# Mutating a nanobody against HspQ

Our target was the bacterial heat shock protein HspQ: MDRSHNTKTIPASTDPAAPPQGVSGAAPLIAHARFRIGDTVRHRMFGFRGVVFDIDPVFANSEDWYEAIPAASRPARDQPFYHLFADNGESSYVAYVSQQNLVVDESGDPIDHPAIDALFEQQEDGSYELDPSRWH

We began with this nanobody, numbered sequentially along its chain: QVKLQESGGGLVQPGESLTLSCAVSVRRLWYIPYGWYRQAPGKQREMVASIDFLRNTNYLDSVKGRFTVSRDNTKNTVKLQMNSLKPEDTAIYYCNAKATIEYRLQDYWGQGTQVTVSS

A model of the two together, with the target as the first chain:
Amino acid sequence: MDRSHNTKTIPASTDPAAPPQGVSGAAPLIAHARFRIGDTVRHRMFGFRGVVFDIDPVFANSEDWYEAIPAASRPARDQPFYHLFADNGESSYVAYVSQQNLVVDESGDPIDHPAIDALFEQQEDGSYELDPSRWH
Amino acid sequence: QVKLQESGGGLVQPGESLTLSCAVSVRRLWYIPYGWYRQAPGKQREMVASIDFLRNTNYLDSVKGRFTVSRDNTKNTVKLQMNSLKPEDTAIYYCNAKATIEYRLQDYWGQGTQVTVSS
Repeated sequence: MDRSHNTKTIPASTDPAAPPQGVSGAAPLIAHARFRIGDTVRHRMFGFRGVVFDIDPVFANSEDWYEAIPAASRPARDQPFYHLFADNGESSYVAYVSQQNLVVDESGDPIDHPAIDALFEQQEDGSYELDPSRWH
Repeated sequence: QVKLQESGGGLVQPGESLTLSCAVSVRRLWYIPYGWYRQAPGKQREMVASIDFLRNTNYLDSVKGRFTVSRDNTKNTVKLQMNSLKPEDTAIYYCNAKATIEYRLQDYWGQGTQVTVSS
């Protein structure tokens, strides 16, 4: 029973068909996710790149983890945060990055992370699609 | 709140075995790499074993073949099986989690558990 394998796609846009009011007995208002699972993104300041494999609508890690972010660069909690299989040209790692710090990676270059080959299938257009059969 | 809690330390004779366990309190950490570190009196903390979510492992050379790290993502636990213990293995053993938050690597530590191998 691995909850990470049950992560659902987060809506990435303001869809006209989306409910305009989610306030009555619903979750708090949240910023919409700009990226989806399988998107390739880049950190706008430090340039490392990654593939999105999970999305939190708001910061969902512990207070200790939030407070470990240097105060001068601490992002707002009330935005999407992305789990990335990341690569910076020297090493590969898992990163948790606020939406405000991510942009689309337009390079088209592959991401060098061993988990990507294990969990994703690269599509003809260079994008990645999560392969549910590999998630187990 | 993230908590890493170690258990299973104690006093043993040379050649005996111990199993250390680390309980992780937050379920969304299954894809975080975990490690076991140790610190003997007067020495720097050193990595003993690590394991990622694909179960790739690394070991300190002096413990290879004697120590085995494993993880159970359904029980949110990480274990260190320590066999053929030697007096040189005497240390406080710490469970560790590493995550890159925004752009910085962060380390999270448990309180530690004492392992003492009598000489």

Every structure here was a computed model, and every binding outcome a prediction rather than a measurement.

## W30F

Our first candidate, W30F, was predicted to be neutral for binding. In the binder's CDR1 loop, W30 had rested against target W135, whereas phenylalanine found no lasting partner. Binder Y31 picked up W135 instead, which may have offset the loss. The starting design remained our template, the best so far and the basis for the next mutation.

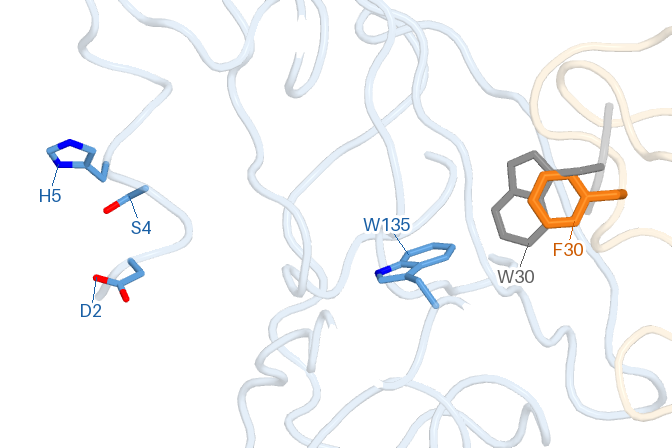
W30F near target W135, with the old side chain gray, the new one orange and target residues blue. These views use one predicted model apiece and draw its polar contacts as dashes; the text follows the consensus of the predictions, so the two can differ.

## N56R, R104F and Q106I

With N56R, R104F and Q106I together, predicted engagement with the target intensified. The binder shifted, and in CDR2, R56 reached target P114. In CDR3, F104 covered target I69, P70 and S73, where arginine had met only P70, and I106 settled against target A68, which glutamine had only grazed. Nonpolar side chains plausibly suited that greasy patch, though we could not credit any one mutation. All three entered the template.

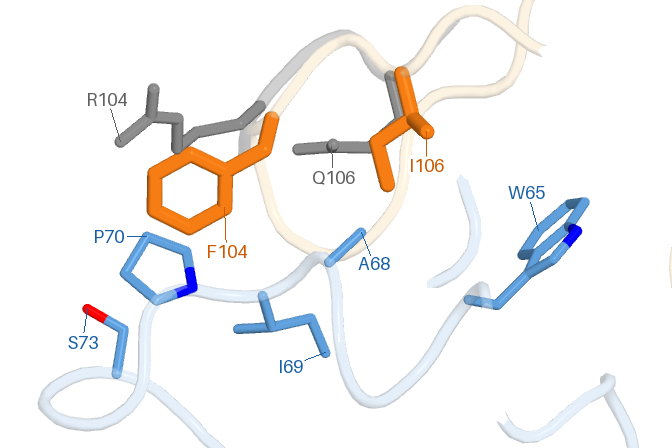
R104F and Q106I beside target A68, I69, P70 and S73.

## I101Y, I106V and Y108M

When introduced into this template, I101Y, I106V and Y108M had essentially no effect on predicted binding. Binder Y101 kept isoleucine's partners and added a hydrogen bond to target N61. V106 touched target W65 as well as A68, while M108 lay against W65 where tyrosine had hydrogen-bonded to it. The new contacts brought no net gain, so we kept the template.

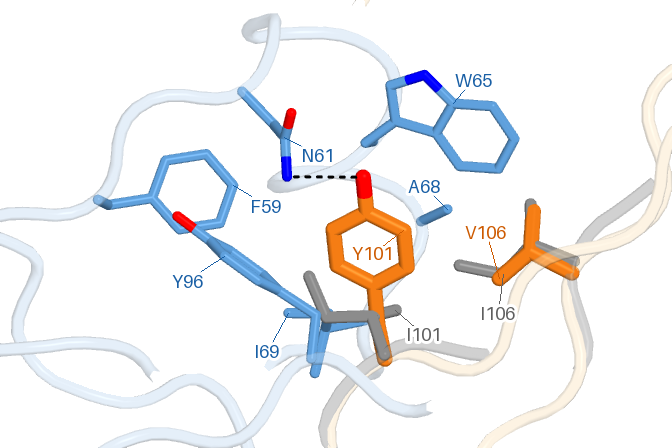
I101Y and I106V among target F59, N61, W65, A68, I69 and Y96.

## F53M

Binder mutation F53M was a probable improvement in the model. This CDR2 position lay against target F85 and A115 both before and after, and binder I101 actually lost contact with target Y96. Flexible methionine may have fitted more comfortably than a rigid ring, but the contacts did not explain the gain. M53 was carried forward.

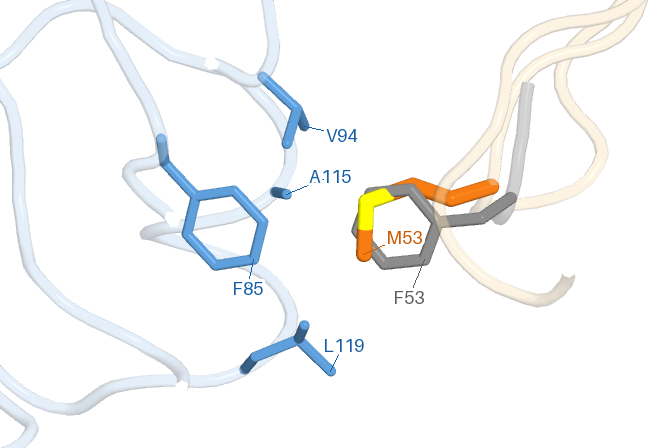
F53M near target F85 and A115, with the old binder laid onto the new pose.

## I106T

The predicted effect of I106T was neutral. The pose moved, but threonine sat against target A68 as isoleucine had, suggesting that this small contact could tolerate a shorter, partly polar side chain. The template kept I106.

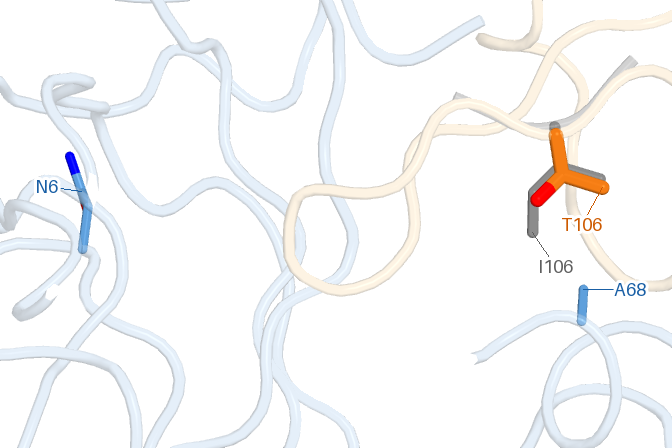
I106T beside target N6 and A68.

## Y108H

The Y108H candidate's modelled engagement likely remained steady. At the end of CDR3, tyrosine had leaned on target W65. Histidine preserved that contact and added a hydrogen bond, while binder I101 regained target Y96 in a shifted pose. A new hydrogen bond often just replaces one to water, which may be why little changed. We stayed with Y108.

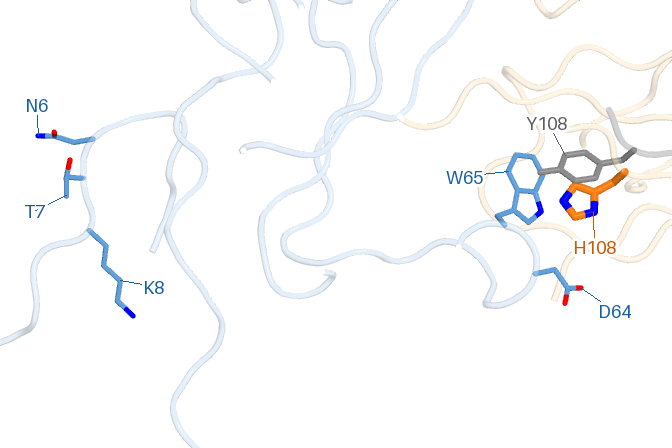
Y108H near target D64 and W65.

## L29G

Introducing L29G improved predicted binding. Neither leucine nor glycine at this CDR1 position held a stable target contact, and as the binder moved, its E102 lost target P75. The contacts therefore offered no explanation, although glycine might have let the loop adopt a more favorable shape. G29 joined the template.

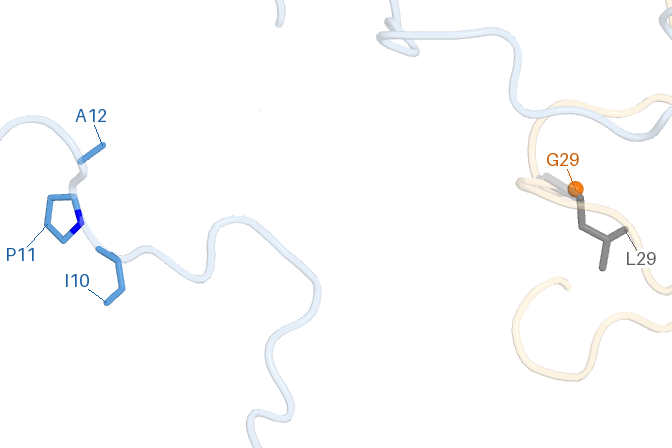
L29G with target I10, P11 and A12.

## R56Y, E102L and Y103E

R56Y, E102L and Y103E amounted to a severe predicted impairment. In the template, R56 had touched target P114, and Y103 had met target F46 and F48. Binder E102 had paired its backbone with target Y96 and hydrogen-bonded to target S98 and N101. The candidate could not be placed reliably, so we had no new contacts to read and could not yet divide the blame. The template stood.

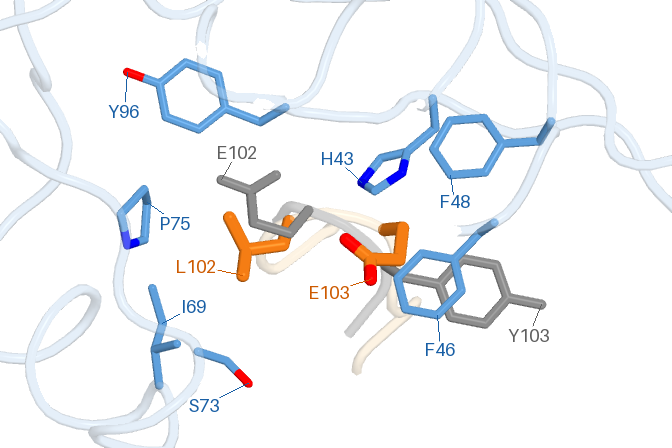
E102L and Y103E amid target H43, F46, F48 and Y96.

## R28Y

R28Y was predicted to be unfavorable for binding. This CDR1 arginine had formed salt bridges with target D54 and D56 and a hydrogen bond with H83. Tyrosine lay against target F53, D54 and H83 and hydrogen-bonded to D54. The acidic patch seemed to prefer a positive charge here, even though binder R27 picked up a bridge to D54. We kept R28.

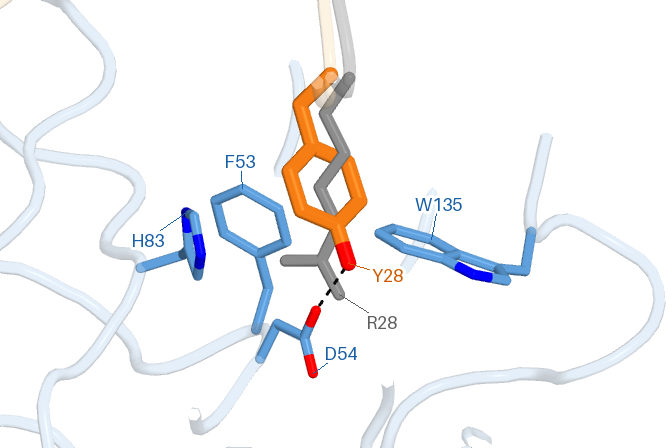
R28Y near target F53, D54 and H83, with the old binder laid onto the new pose.

## T100A

With T100A, predicted engagement faded. Like threonine, alanine at this CDR3 position contacted target Y93 and A95 and made a backbone hydrogen bond with Y96, although the pose shifted. Unchanged partners left the cause open. Perhaps branched threonine better supported an extended backbone alongside the target's strand. T100 stayed.

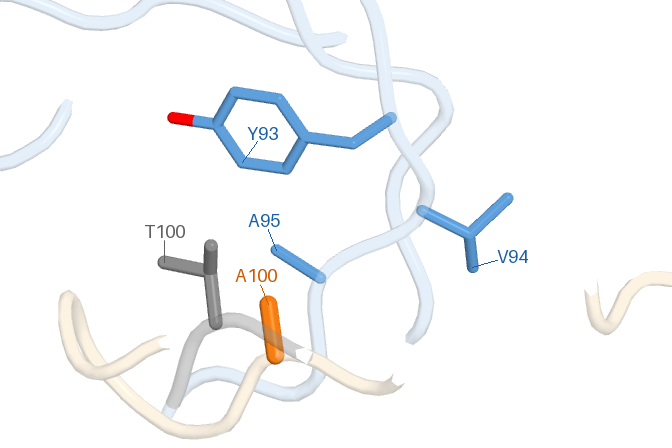
T100A against target Y93, V94 and A95.

## R56G, E102L and Y103F

When introduced together, R56G, E102L and Y103F greatly impaired predicted binding. No trustworthy pose emerged. Phenylalanine preserved the ring that had faced target F46 and F48, while glycine removed the side chain that had reached target P114. Suspicion fell on E102L, shared with the other unplaceable candidate, but it had not been isolated. The template was unchanged.

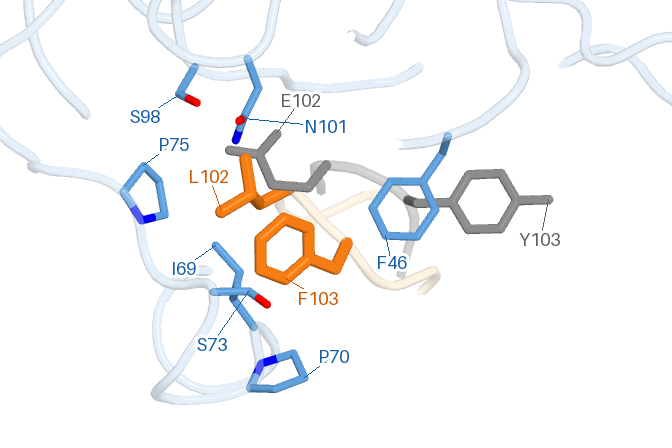
E102L and Y103F near target F46, S98 and N101, with the variant laid onto the earlier design's pose.

## A99K

A99K came out of the modelling as a probable wash. Alanine in CDR3 had touched target W65, and lysine kept that contact while reaching target N61 with a hydrogen bond. There was apparently room for a long side chain but little reward for it, so A99 remained.

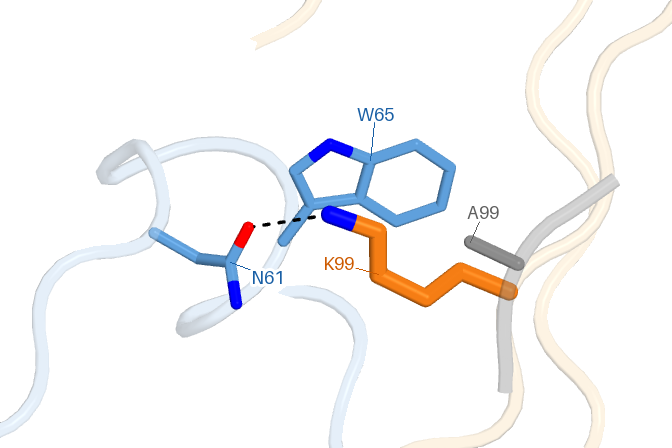
A99K beside target N61 and W65.

## A99H, Y103G and I106V

The combined effect of A99H, Y103G and I106V was predicted to be neutral. H99 stayed on target W65, and V106 met both W65 and A68. G103 only brushed target F46 and F48, where tyrosine had packed, but binder E102 gained a backbone hydrogen bond to target H43. Losses and gains may have balanced, and none of these mutations was kept.

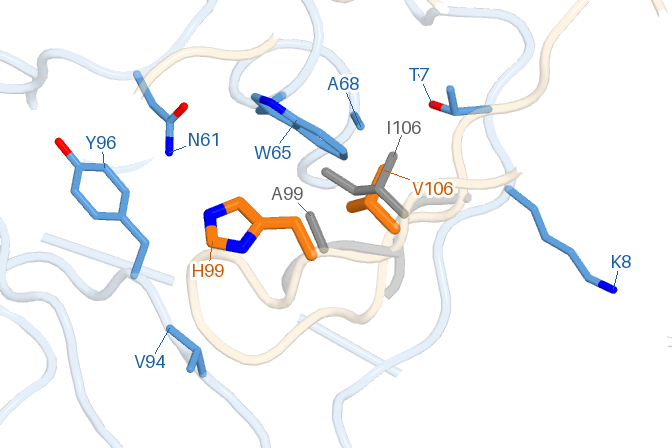
A99H and I106V around target N61, W65 and A68.

## R27Y, R28P and L54R

The candidate carrying R27Y, R28P and L54R saw its predicted engagement fade sharply. The CDR1 arginines had supplied salt bridges to target D54 and D56. Their replacements lay on target F53, with Y27 hydrogen-bonding to D54, and binder Y31 lost its hold on target H83. In CDR2, R54 kept leucine's contact with target P114, lost A115 and bridged to D112. Stripping CDR1 of charge was a plausible cause, though proline or the CDR2 mutation could also have contributed. We retained the template.

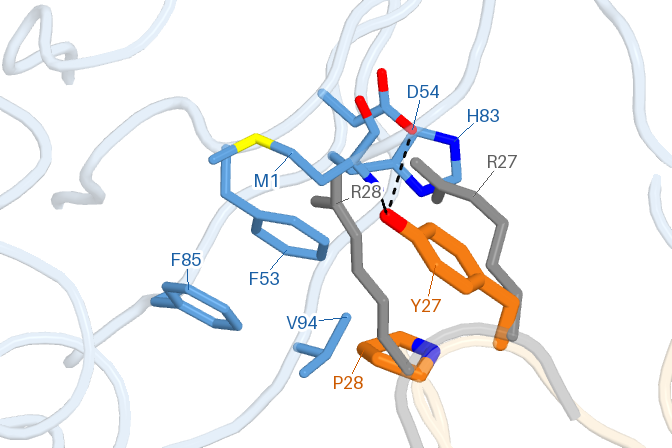
R27Y and R28P near target F53, D54 and H83, with the old binder laid onto the new pose.

## W30S

Placed in this template, W30S improved predicted binding. Tryptophan had rested on target F53, while serine made no persistent contact. In the shifted pose, binder Y31 moved its hydrogen bond from target H83 to D54, and binder R28 gave up its bridge to D56. Since phenylalanine had been neutral here in an earlier template, shedding aromatic bulk may have let CDR1 settle better. S30 was carried forward.

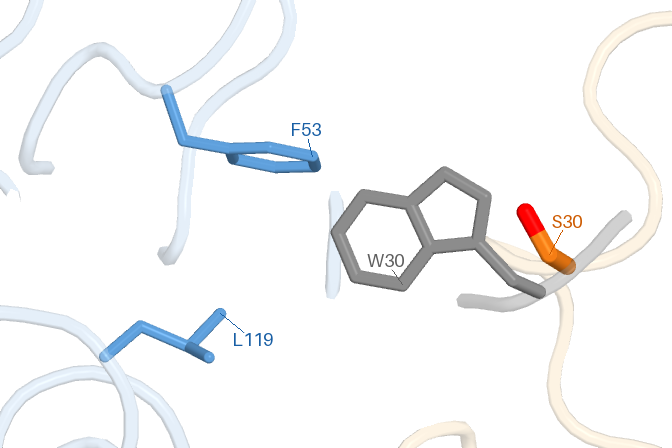
W30S with target F53 and L119.

## E102L

E102L alone was a probable impairment in the model, and a large one. Once again, the binder had no dependable placement. Leucine could not reproduce glutamate's side-chain hydrogen bonds around target S98 and N101, suggesting that these anchored CDR3. This mutation was enough to account for both earlier setbacks that included it, without clearing its companions. E102 stayed.

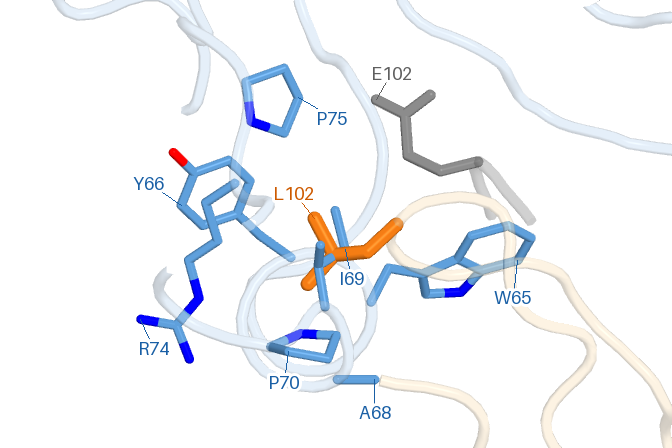
E102L near target I69, P70 and P75, with the variant laid onto the earlier design's pose.

## R28Y with S30 in place

On the newer template, R28Y was again unfavorable for predicted binding. Arginine had by now bridged only to target D54. Tyrosine exchanged that for a hydrogen bond and packing against target F53, D54 and H83, while binder R27 lost target A60 and N61. The repeat strengthened the case for a positive charge, and we kept R28.

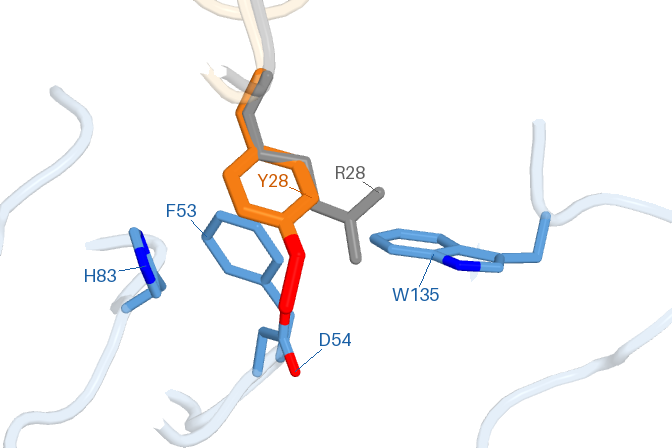
R28Y beside target F53, D54 and H83, with the old binder laid onto the new pose.

## Y103G

With Y103G alone, modelled engagement likely held steady. Tyrosine's packing against target F46 and F48 dwindled to a glancing touch. Binder E102 again gained a backbone hydrogen bond to target H43, along with contacts to I69 and S98, so backbone freedom may have compensated for the missing ring. The template kept Y103.

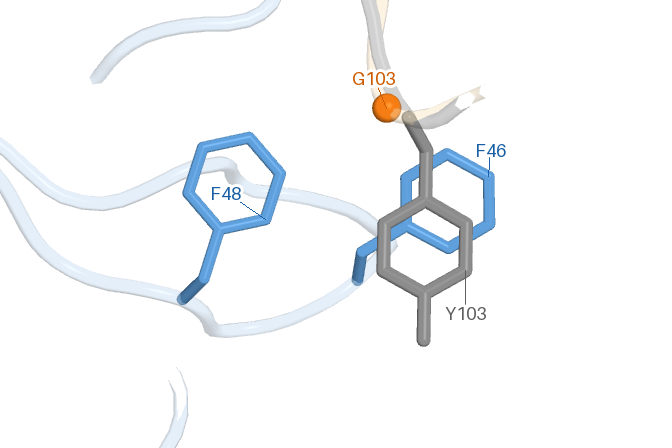
Y103G beside target F46 and F48.

## The final design and what HspQ wanted

Our best design was the W30S candidate, which combined L29G, W30S, F53M, N56R, R104F and Q106I: QVKLQESGGGLVQPGESLTLSCAVSVRRGSYIPYGWYRQAPGKQREMVASIDMLRRTNYLDSVKGRFTVSRDNTKNTVKLQMNSLKPEDTAIYYCNAKATIEYFLIDYWGQGTQVTVSS

It was predicted to bind far better than the starting nanobody, and its interface was modelled with confidence.

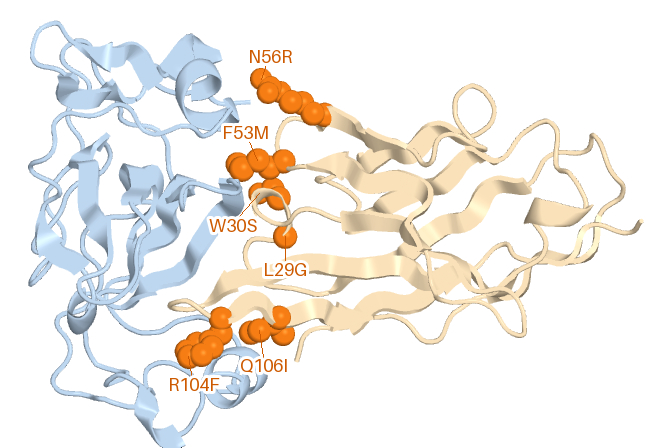
The final complex, with the target pale blue, the binder pale orange and side chains that differ from the start as orange spheres.

Above all, the predictions favored a CDR3 paired with the target's strand at Y96. That meant threonine at binder position 100, a large side chain such as isoleucine at 101 against target W65 and I69, and glutamate at 102 to hydrogen-bond with target S98 and N101.

Nonpolar F104 and I106 over the target's A68 to P70 stretch were favored as a group with R56, and methionine was preferred to phenylalanine at binder position 53. In CDR1, the models favored arginine facing target D54 and D56, most clearly at binder position 28, followed by small residues at 29 and 30. Binder positions 99, 103, 106 and 108 tolerated variety, and extra hydrogen bonds at 99 or 108 earned nothing.

What the predictions argued against was trading binder E102 for leucine, trimming T100 to alanine, or giving up the charge of R28 for more packing.